# Side-chain edits in a minibinder directed at CsoR

Target, the copper-sensing transcriptional repressor CsoR from Bacillota: MEAKETKQITGMETEEACCRTERTPAEQKKLLIRLKTVEGQIRGIQKMVEADAYCPDILMQVSAVSNALNSFNKLLLASHIRGCVSDDIREGRDGKVDELCTMLQKLMK

Starting design, a 91-residue minibinder: QSVKEDLKEALDALVGALALVEAAEEDNEDEALKAIREFAKKKGYPELEELVSSPPFNWQVMLQLLFAFLKVILKLLKKVKKEEKNEEESG

A model of the two together, with the target as the first chain:
Amino acid sequence: MEAKETKQITGMETEEACCRTERTPAEQKKLLIRLKTVEGQIRGIQKMVEADAYCPDILMQVSAVSNALNSFNKLLLASHIRGCVSDDIREGRDGKVDELCTMLQKLMK
Amino acid sequence: QSVKEDLKEALDALVGALALVEAAEEDNEDEALKAIREFAKKKGYPELEELVSSPPFNWQVMLQLLFAFLKVILKLLKKVKKEEKNEEESG
């Protein structure tokens, strides 16, 4: 039991076996509702483009979509840091922190 | 010793801030930032202090803050490892 646990529950040890925690149904629902909202906002932008809406109005709506996606990103990233990354840090390991720093740097560009 | 405390405080501040982000609606970002600001002030990380105070606070600023904060945590973690190695060699 213990040997299987180290490879399955704490986020997998290999490059391919990233830390993947199963989300609760409530957590999954929160994430999906946010994406559903974004989907509707994007459809609204499509209609604005089809109607030749004033460009600044379209850009404002794109900004709203970006903010909604950023809200989704915050939830996803927070869960990852509180789970996999913090567990690594508490155990004295720096692999997940280093990986995350690399990813964040790419996202900031 | 002091480095281990700094690491624990940094991690607690980060985890606590992110818990507020996950648990709250959009208005709790200010509360989450307070913990990070207090840590940065107390421990002397002016880069973090500047980032949490930069208006407008948006996703790009948040990414910069997380990157800077995790770099601080990474440095502290490496210092803890170094001190543990020295203690083993000295003891």
């Amino acid at each position: 039991m213990e040997a299987k646990e180290t490879k399955q529950i704490t986020g997998m040890e290999t490059e391919e076996a990233c830390c993947r925690t199963e989300r609760t149904p409530a957590e999954q629902k929160k994430l999906l509702i946010r994406l559903k909202t974004v989907e509707g906002q994007i459809r609204g932008i499509q209609k604005m483009v089809e109607a030749d809406a004033y460009c600044p109005d379209i850009l404002m709506q794109v900004s709203a979509v970006s903010n909604a996606l950023n809200s989704f990103n915050k939830l996803l990233l927070a869960s990852h840091i509180r789970g996999c990354v913090s567990d690594d840090i508490r155990e004295g390991r720096d692999g997940k922190v280093d990986e995350l720093c690399t990813m964040l740097q790419k996202l900031m560009k | 010793q002091s480095v281990k405390e700094d690491l624990k405080e940094a991690l607690d501040a980060l985890v606590g801030a992110l818990a507020l982000v996950e648990a709250a609606e959009e208005d709790n970002e200010d509360e989450a930032l307070k913990a990070i600001r207090e840590f940065a002030k107390k421990k002397g990380y002016p880069e973090l202090e500047e980032l949490v105070s930069s208006p407008p606070f948006n996703w790009q600023v948040m990414l910069q803050l997380l990157f800077a904060f995790l770099k601080v945590i990474l440095k502290l973690l490496k210092k803890v490892k170094k001190e543990e190695k020295n203690e083993e060699e000295s003891g």

The site was a largely helical surface of CsoR, with hydrophobic residues such as Ile81, Ile89, Val97, Leu104 and Met108 bordered by polar ones, including Asn73, Arg82 and Asp94. The starting binder met it mainly through helices 1 and 4. All structures and binding outcomes described here were computed, not measured.

## Trp59→Tyr, Gln64→Leu and Phe67→Tyr

These edits were predicted to give a stronger binder than the starting design. On helix 4, Tyr59 hydrogen-bonded to target Asn73, whereas tryptophan had bonded to Asn70. Leu64 offered target Met108 a nonpolar neighbor. Tyr67 kept phenylalanine's contacts with target Cys101, Leu104, Gln105 and Met108 and added a hydrogen bond to Gln105. Tyrosine plausibly suited these partly polar surfaces by combining a ring with a hydroxyl. All three edits were carried forward as the running best.

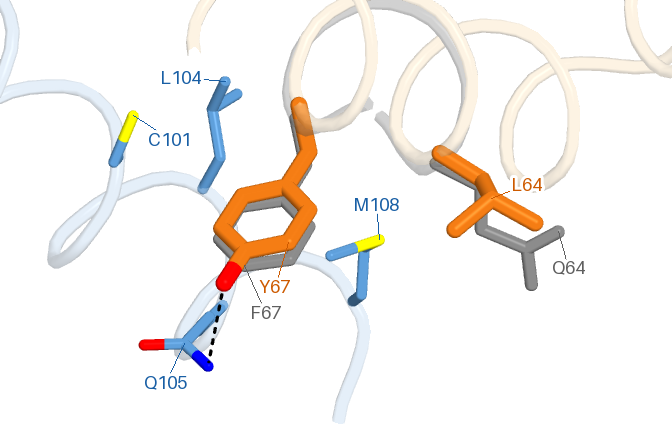
Phe67→Tyr and Gln64→Leu, with old side chains in gray, new ones in orange, and target Cys101, Leu104, Gln105 and Met108 in blue. In every panel, a dashed line is a polar contact in that particular model; only those that persist from model to model count as bonds in the text.

## Tyr67→Phe, Leu70→Ser and Leu74→Val

The computed effect on complex formation was a large loss. Phe67 could not hydrogen-bond to target Gln105. Ser70 only grazed target Val97 and Leu100, against which leucine had rested, and Val74 kept target Val97 but no longer reached Asp94. Shortening two leucines probably left the middle of helix 4 poorly packed.

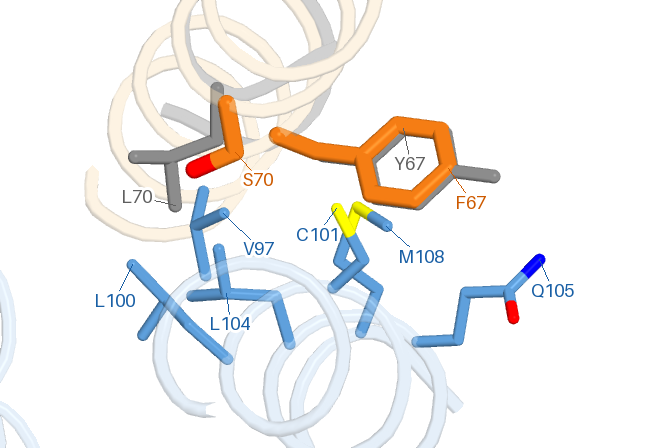
Tyr67→Phe and Leu70→Ser beside target Val97, Leu100, Cys101, Leu104, Gln105 and Met108.

## Leu18→Asp and Leu77→Ala

This variant was expected to bind far less avidly than the running best. On helix 1, Asp18 formed a salt bridge with target Arg82 but gave up leucine's contacts with Ala78 and Ile81. On helix 4, Ala77 was too short to cover target Ile89, Gly92 and Asp94 as leucine had. The new ion pair apparently could not offset the lost packing.

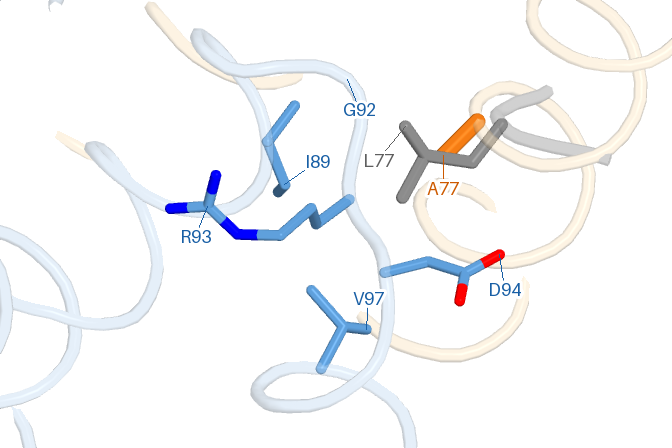
Leu77→Ala near target Ile89, Gly92, Arg93, Asp94 and Val97.

## Gln60→Tyr, Leu66→Glu and Lys78→Ser

Carrying these edits, the binder was predicted to bind far worse than the running best. No reliable placement on the target emerged. Binder Gln60 and Lys78 had been marginal to the interface, but Leu66 had lain against target Ile81 and Leu104. The cost of burying a carboxylate between those nonpolar residues was the likeliest explanation.

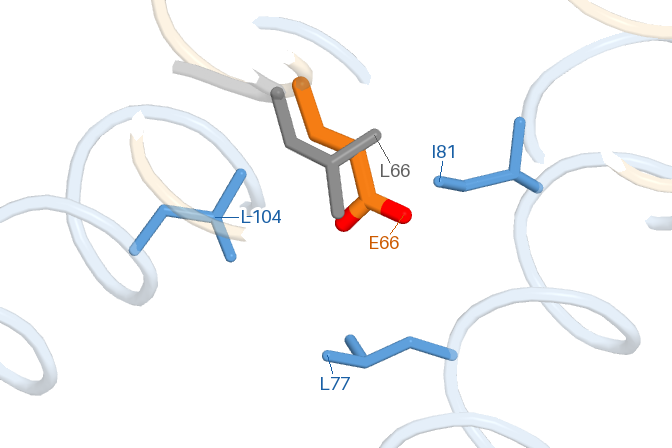
Leu66→Glu with target Leu77, Ile81 and Leu104.

## Tyr59→Gln, Leu63→Met and Tyr67→Gln

Against CsoR, these edits made for a much worse binder in the prediction. The binding geometry was too uncertain to assign new contacts. The edits removed the rings that had met target Asn73 and Gln105 and replaced the leucine beside target Leu107 and Met108. Glutamine can hydrogen-bond, but probably could not substitute for a broad aromatic face.

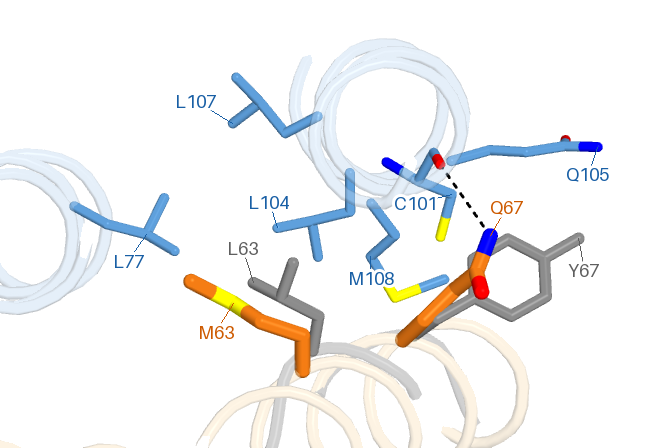
Tyr67→Gln and Leu63→Met among target Leu77, Cys101, Leu104, Gln105, Leu107 and Met108.

## Tyr67→Pro, Lys71→Phe and Lys81→Leu

The modelled grip on the target loosened sharply, and no dependable complex was obtained. Proline lacks a backbone amide hydrogen, so it may have distorted helix 4 besides removing Tyr67's contacts. Phe71 replaced a lysine that had touched target Cys101, and Leu81 could not keep the salt bridge to target Asp94.

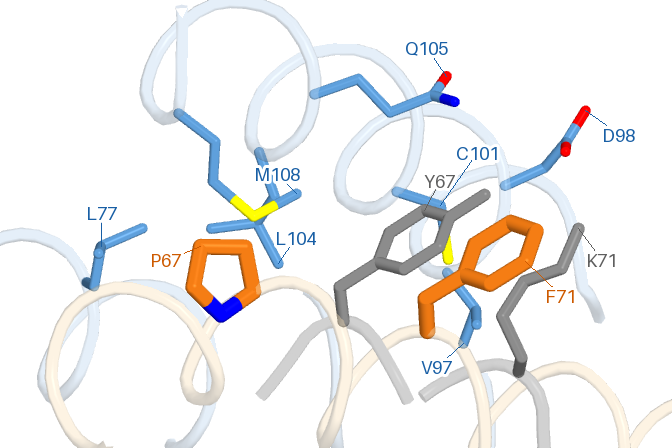
Tyr67→Pro and Lys71→Phe, with the variant overlaid on the earlier design's pose, near target Val97, Asp98, Cys101, Leu104, Gln105 and Met108.

## Ala24→Ser and Ala35→Leu

Swapping in this pair was predicted to leave a stronger binder than the running best. Neither alanine had made steady contact with CsoR. Ser24, in a loop, only brushed target Lys30, Arg34 and Leu75, while Leu35 on helix 2 stayed out of the interface. Elsewhere, binder Leu18 and Ala19 regained contact with target Arg82, and binder Glu22 recovered a hydrogen bond to the backbone of target Ser79. The effect may therefore have been indirect, through the seating of helix 1. This variant became the running best.

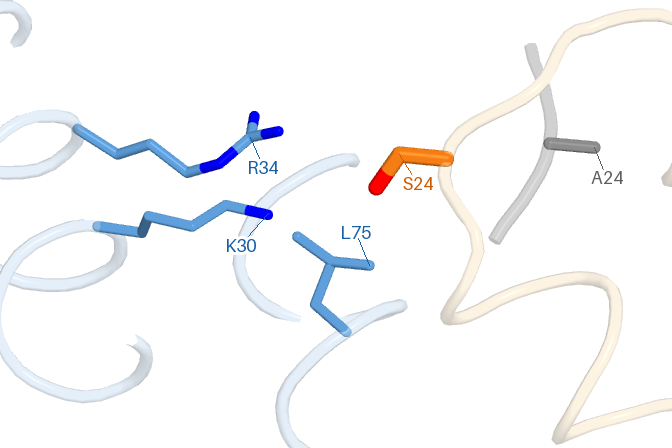
Ala24→Ser near target Lys30, Arg34 and Leu75.

## Leu7→Arg and Leu77→Met

The predicted consequence for complex formation was a large loss. Arg7, replacing a helix 1 leucine that had skimmed target Ile89, hydrogen-bonded to the backbone of target Arg90. Met77 kept leucine's partners, target Ile89, Gly92 and Asp94. Binder Leu11, Ala19 and Glu22 lost some contacts while Leu14 and Val21 gained others, suggesting a shift of helix 1, but the contacts did not explain so large a loss.

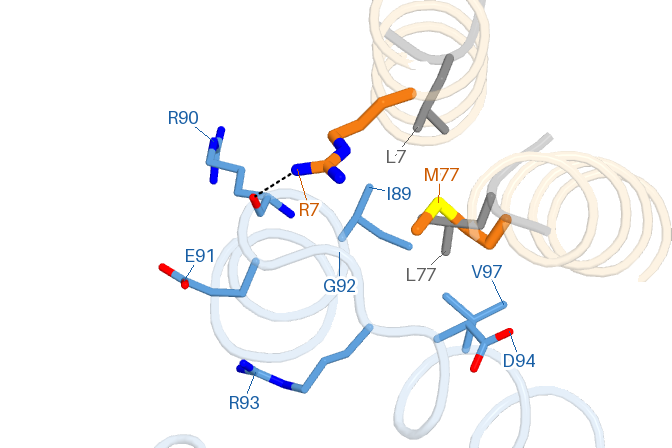
Leu77→Met and Leu7→Arg along target Ile89 to Asp94, with Val97.

## Ala19→Trp, Tyr67→Ile and Leu74→His

The binder with these edits was expected to bind far less avidly than the running best. Despite its bulk, Trp19 met only target Arg82, as alanine had. Ile67 lost target Cys101, Met108 and the hydrogen bond to Gln105. His74 stayed against target Val97 and added hydrogen bonds to Asp94 and Asp98, which apparently did not compensate for the other changes.

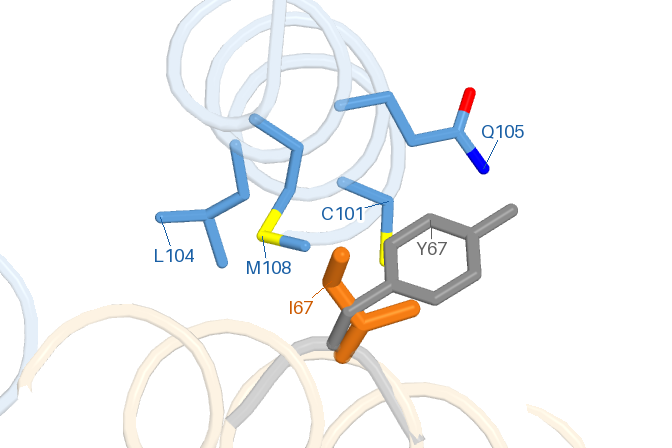
Tyr67→Ile facing target Cys101, Leu104, Gln105 and Met108.

## Glu22→Val, Leu63→Val and Leu66→Ala

With these shorter side chains, predicted binding was far worse than that of the running best. Val22 lost glutamate's salt bridge to target Arg82 and its hydrogen bond to the Ser79 backbone. Val63 met target Leu104 instead of Leu107 and Met108, and Ala66 scarcely reached target Ile81 and Leu104. Binder Tyr59 and Tyr67 also lost their hydrogen bonds, suggesting a poorer fit across both helices.

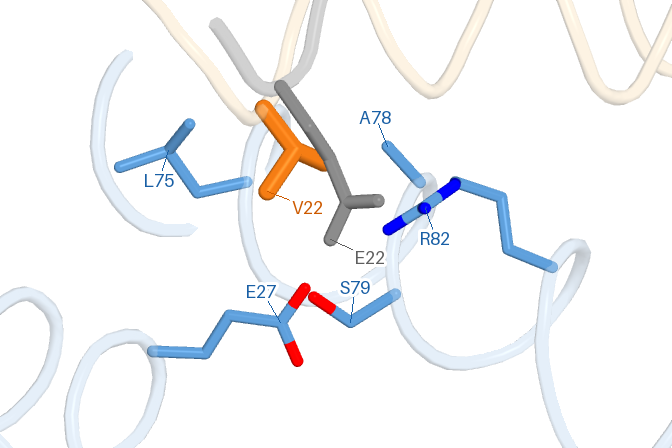
Glu22→Val with target Glu27, Leu75, Ala78, Ser79 and Arg82.

## Lys8→Gln, Ala19→Ser and Tyr59→Phe

These edits made for a much worse predicted binder. Position 8 had no steady target contact before or after, and Ser19 turned alanine's contact with target Arg82 into a hydrogen bond. Phe59 lay against target Asn70, Asn73 and Lys74 but lacked the hydroxyl that had bonded to Asn73. That loss may have contributed, although the contact changes were modest for such a decline.

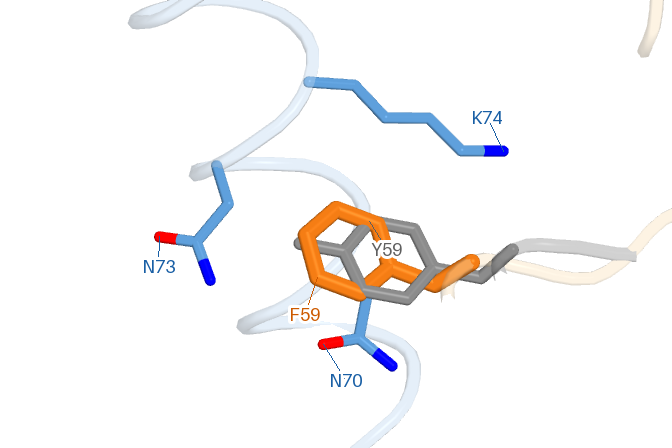
Tyr59→Phe beside target Asn70, Asn73 and Lys74.

## Leu11→Phe, Leu63→Gln and Leu66→Phe

This variant's computed grip on CsoR loosened greatly. On helix 1, Phe11 reached the same target residues as leucine: Ser86, Ile89 and Arg90. Polar Gln63 kept target Met108 but lost Leu107, and Phe66 kept Ile81 but lost Leu104. Binder Tyr59 also lost its bond to target Asn73. The larger rings found no new partners and may have displaced the helices.

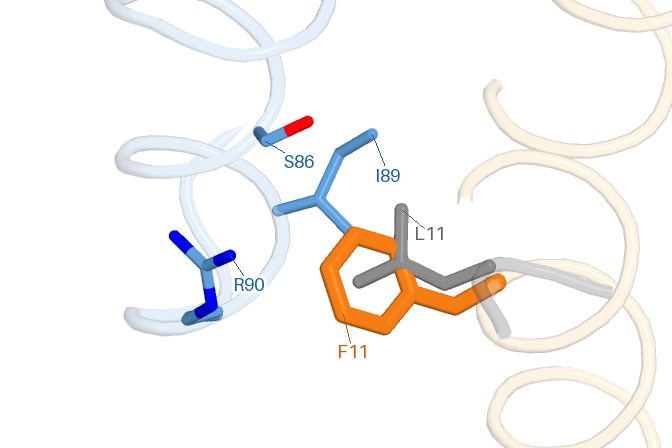
Leu11→Phe against target Ser86, Ile89 and Arg90.

## Glu22→Ile, Tyr59→His and Leu64→Asn

These replacements were predicted to leave a much weaker binder. Ile22 retained only target Ala78, losing the polar links to Ser79 and Arg82. His59 hydrogen-bonded to target Asn70 rather than Asn73, and Asn64 placed a polar amide against target Met108. As with valine, a nonpolar side chain at position 22 seemed a poor match for the nearby arginine.

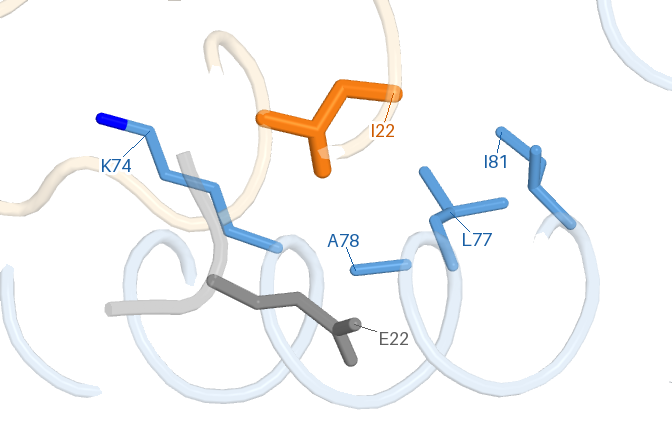
Glu22→Ile, with the old binder overlaid on the new pose, near target Lys74, Leu77, Ala78 and Ile81.

## Val15→Leu, Tyr59→Phe and Leu77→Met

The modelled effect on complex formation was a loss. On helix 1, Leu15 pressed against target Arg82 and Ser86, which valine had only grazed, but binder Leu18 and Ala19 lost contact with Arg82. Met77 added target Arg93 to its neighbors, while Phe59 again lacked the bond to target Asn73. The added bulk appeared to redistribute contacts without improving the fit.

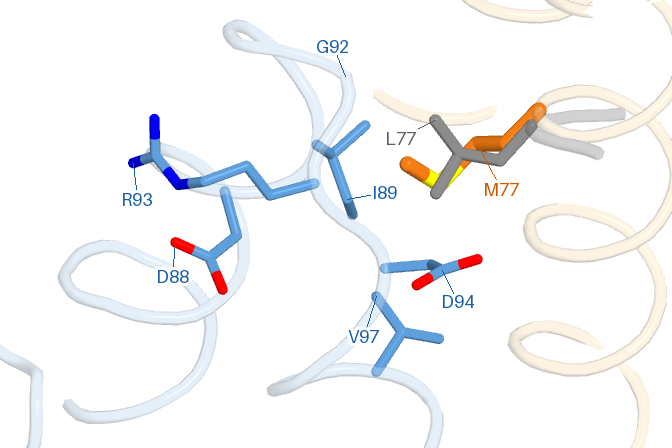
Leu77→Met near target Asp88, Ile89, Gly92, Arg93, Asp94 and Val97.

## Leu18→Ala, Glu25→Asp and Lys81→Arg

This variant was expected to bind more avidly than the running best. Ala18 kept leucine's contacts with target Ala78, Ile81 and Arg82, and binder Val21 gained contact with Ala78, although Glu22 lost its bond to the target Ser79 backbone. Loop position 25 stayed clear of CsoR. Arg81 preserved the salt bridge to target Asp94 and added a hydrogen bond to the Gly92 backbone. A closer approach of helix 1 and arginine's extra hydrogen-bond donors were both plausible contributors. All three edits entered the running best.

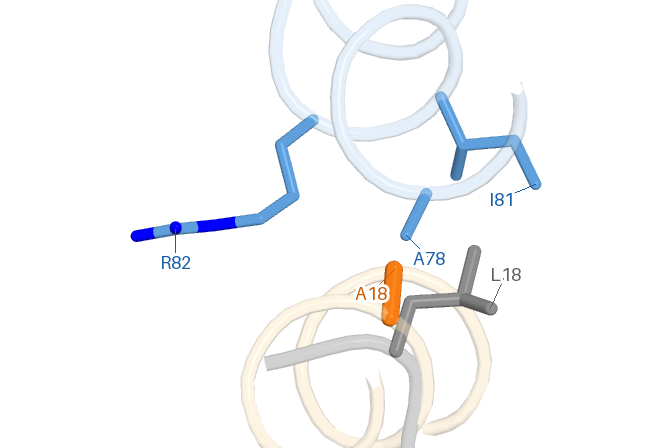
Leu18→Ala facing target Ala78, Ile81 and Arg82.

## Ser24→Ala, Tyr59→Trp and Val72→Ile

Carrying these edits, the binder was computed to bind far worse than the running best. Ala24 lost serine's glancing contact with target Leu75, and position 72 remained outside the interface. Trp59 extended to target Leu77 but made no hydrogen bond to Asn73, again suggesting that the hydroxyl mattered more than ring size.

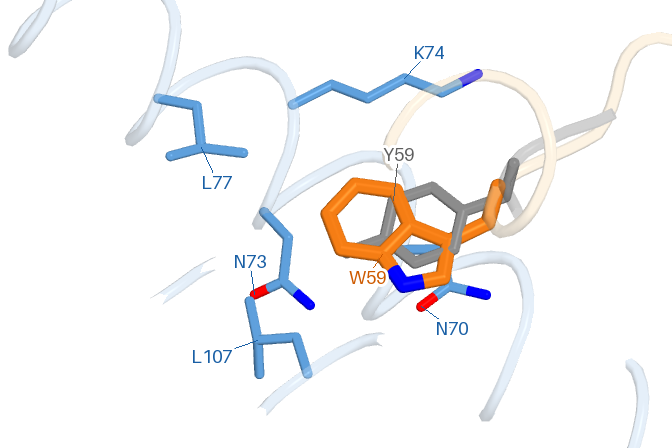
Tyr59→Trp with target Asn70, Asn73, Lys74, Leu77 and Leu107.

## Leu14→Glu, Glu29→Lys and Leu70→Phe

Against the target, these edits made for a worse predicted binder. On helix 1, Glu14 hydrogen-bonded to target Ser86 but put a charge beside Ile81, where leucine had been. On helix 2, Lys29 lost glutamate's faint contact with target Lys74, as might be expected of like charges. Phe70 kept target Val97 and Leu100, gained Ile81 and Val85, and lost Cys101. Binder Leu11, Ala18 and Ala19 each lost contacts, suggesting that helix 1 was dislodged somewhat.

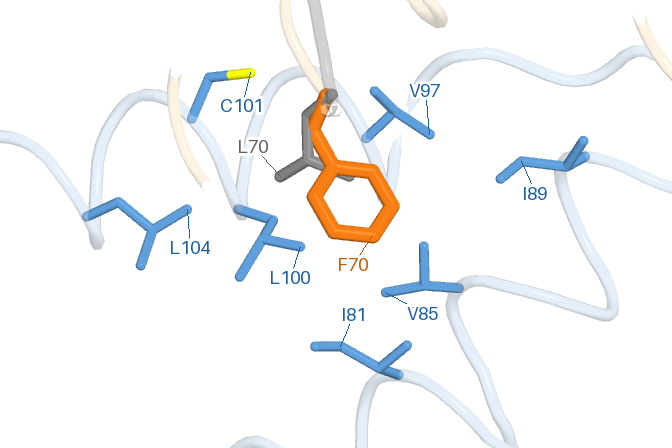
Leu70→Phe among target Ile81, Val85, Ile89, Val97, Leu100, Cys101 and Leu104.

## Leu7→Arg and Phe69→Met

The predicted grip on the target loosened substantially. Arg7 only skimmed target Ile89, as leucine had, along with Gly92, and position 69 made no steady target contact in either form. Binder Leu11, Ala18 and Ala19 again lost contacts, while Leu14 gained some. The replaced residues may have supported the binder's own fold, since their direct contacts did not explain the result.

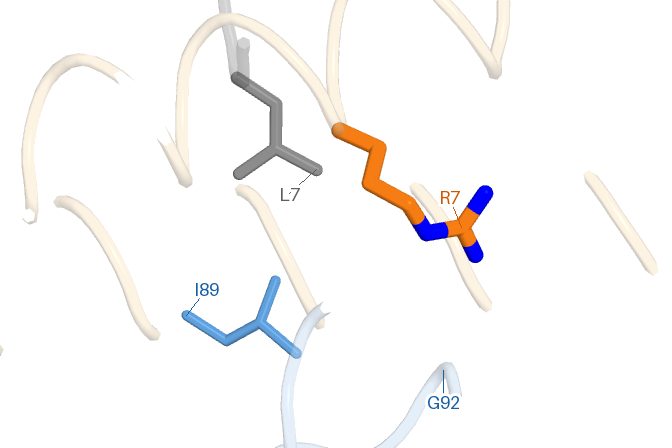
Leu7→Arg near target Ile89 and Gly92.

## The best design and what CsoR asks of a binder

The best design overall carried Leu18→Ala, Ala24→Ser, Glu25→Asp, Ala35→Leu, Trp59→Tyr, Gln64→Leu, Phe67→Tyr and Lys81→Arg. Its interface was modelled with confidence, and it was predicted to bind far better than the starting design.

Final sequence: QSVKEDLKEALDALVGAAALVEASDEDNEDEALKLIREFAKKKGYPELEELVSSPPFNYQVMLLLLYAFLKVILKLLKKVRKEEKNEEESG

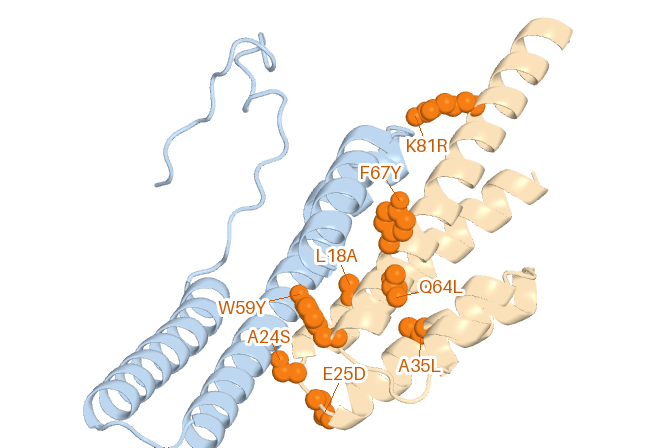
The whole final complex, with the target in pale blue, the binder in pale orange and side chains that differ from the start as orange spheres.

Because edits always came in groups, preferences at single positions remained inferences. Along helix 4, the predictions favored leucines at 63, 64, 66, 70, 74 and 77, covering the target's nonpolar surface from Ile81 and Ile89 to Met108. They favored tyrosines at 59 and 67, hydrogen-bonded to target Asn73 and Gln105, and arginine at 81, paired with target Asp94 and the Gly92 backbone. On helix 1, they favored leucines at 11 and 14 against target Ile89 and Ile81, alanines at 18 and 19 beside target Arg82, and glutamate at 22 to form a salt bridge with that arginine.

The predictions argued against shortening the helix 4 leucines, exchanging interface leucines for phenylalanine, placing charges against target Ile81, replacing either tyrosine, putting proline in helix 4 and introducing arginine at 7. A new hydrogen bond or salt bridge was not enough where packing was lost, so the favored arrangement was a closely fitted nonpolar center with polar partners at its edges.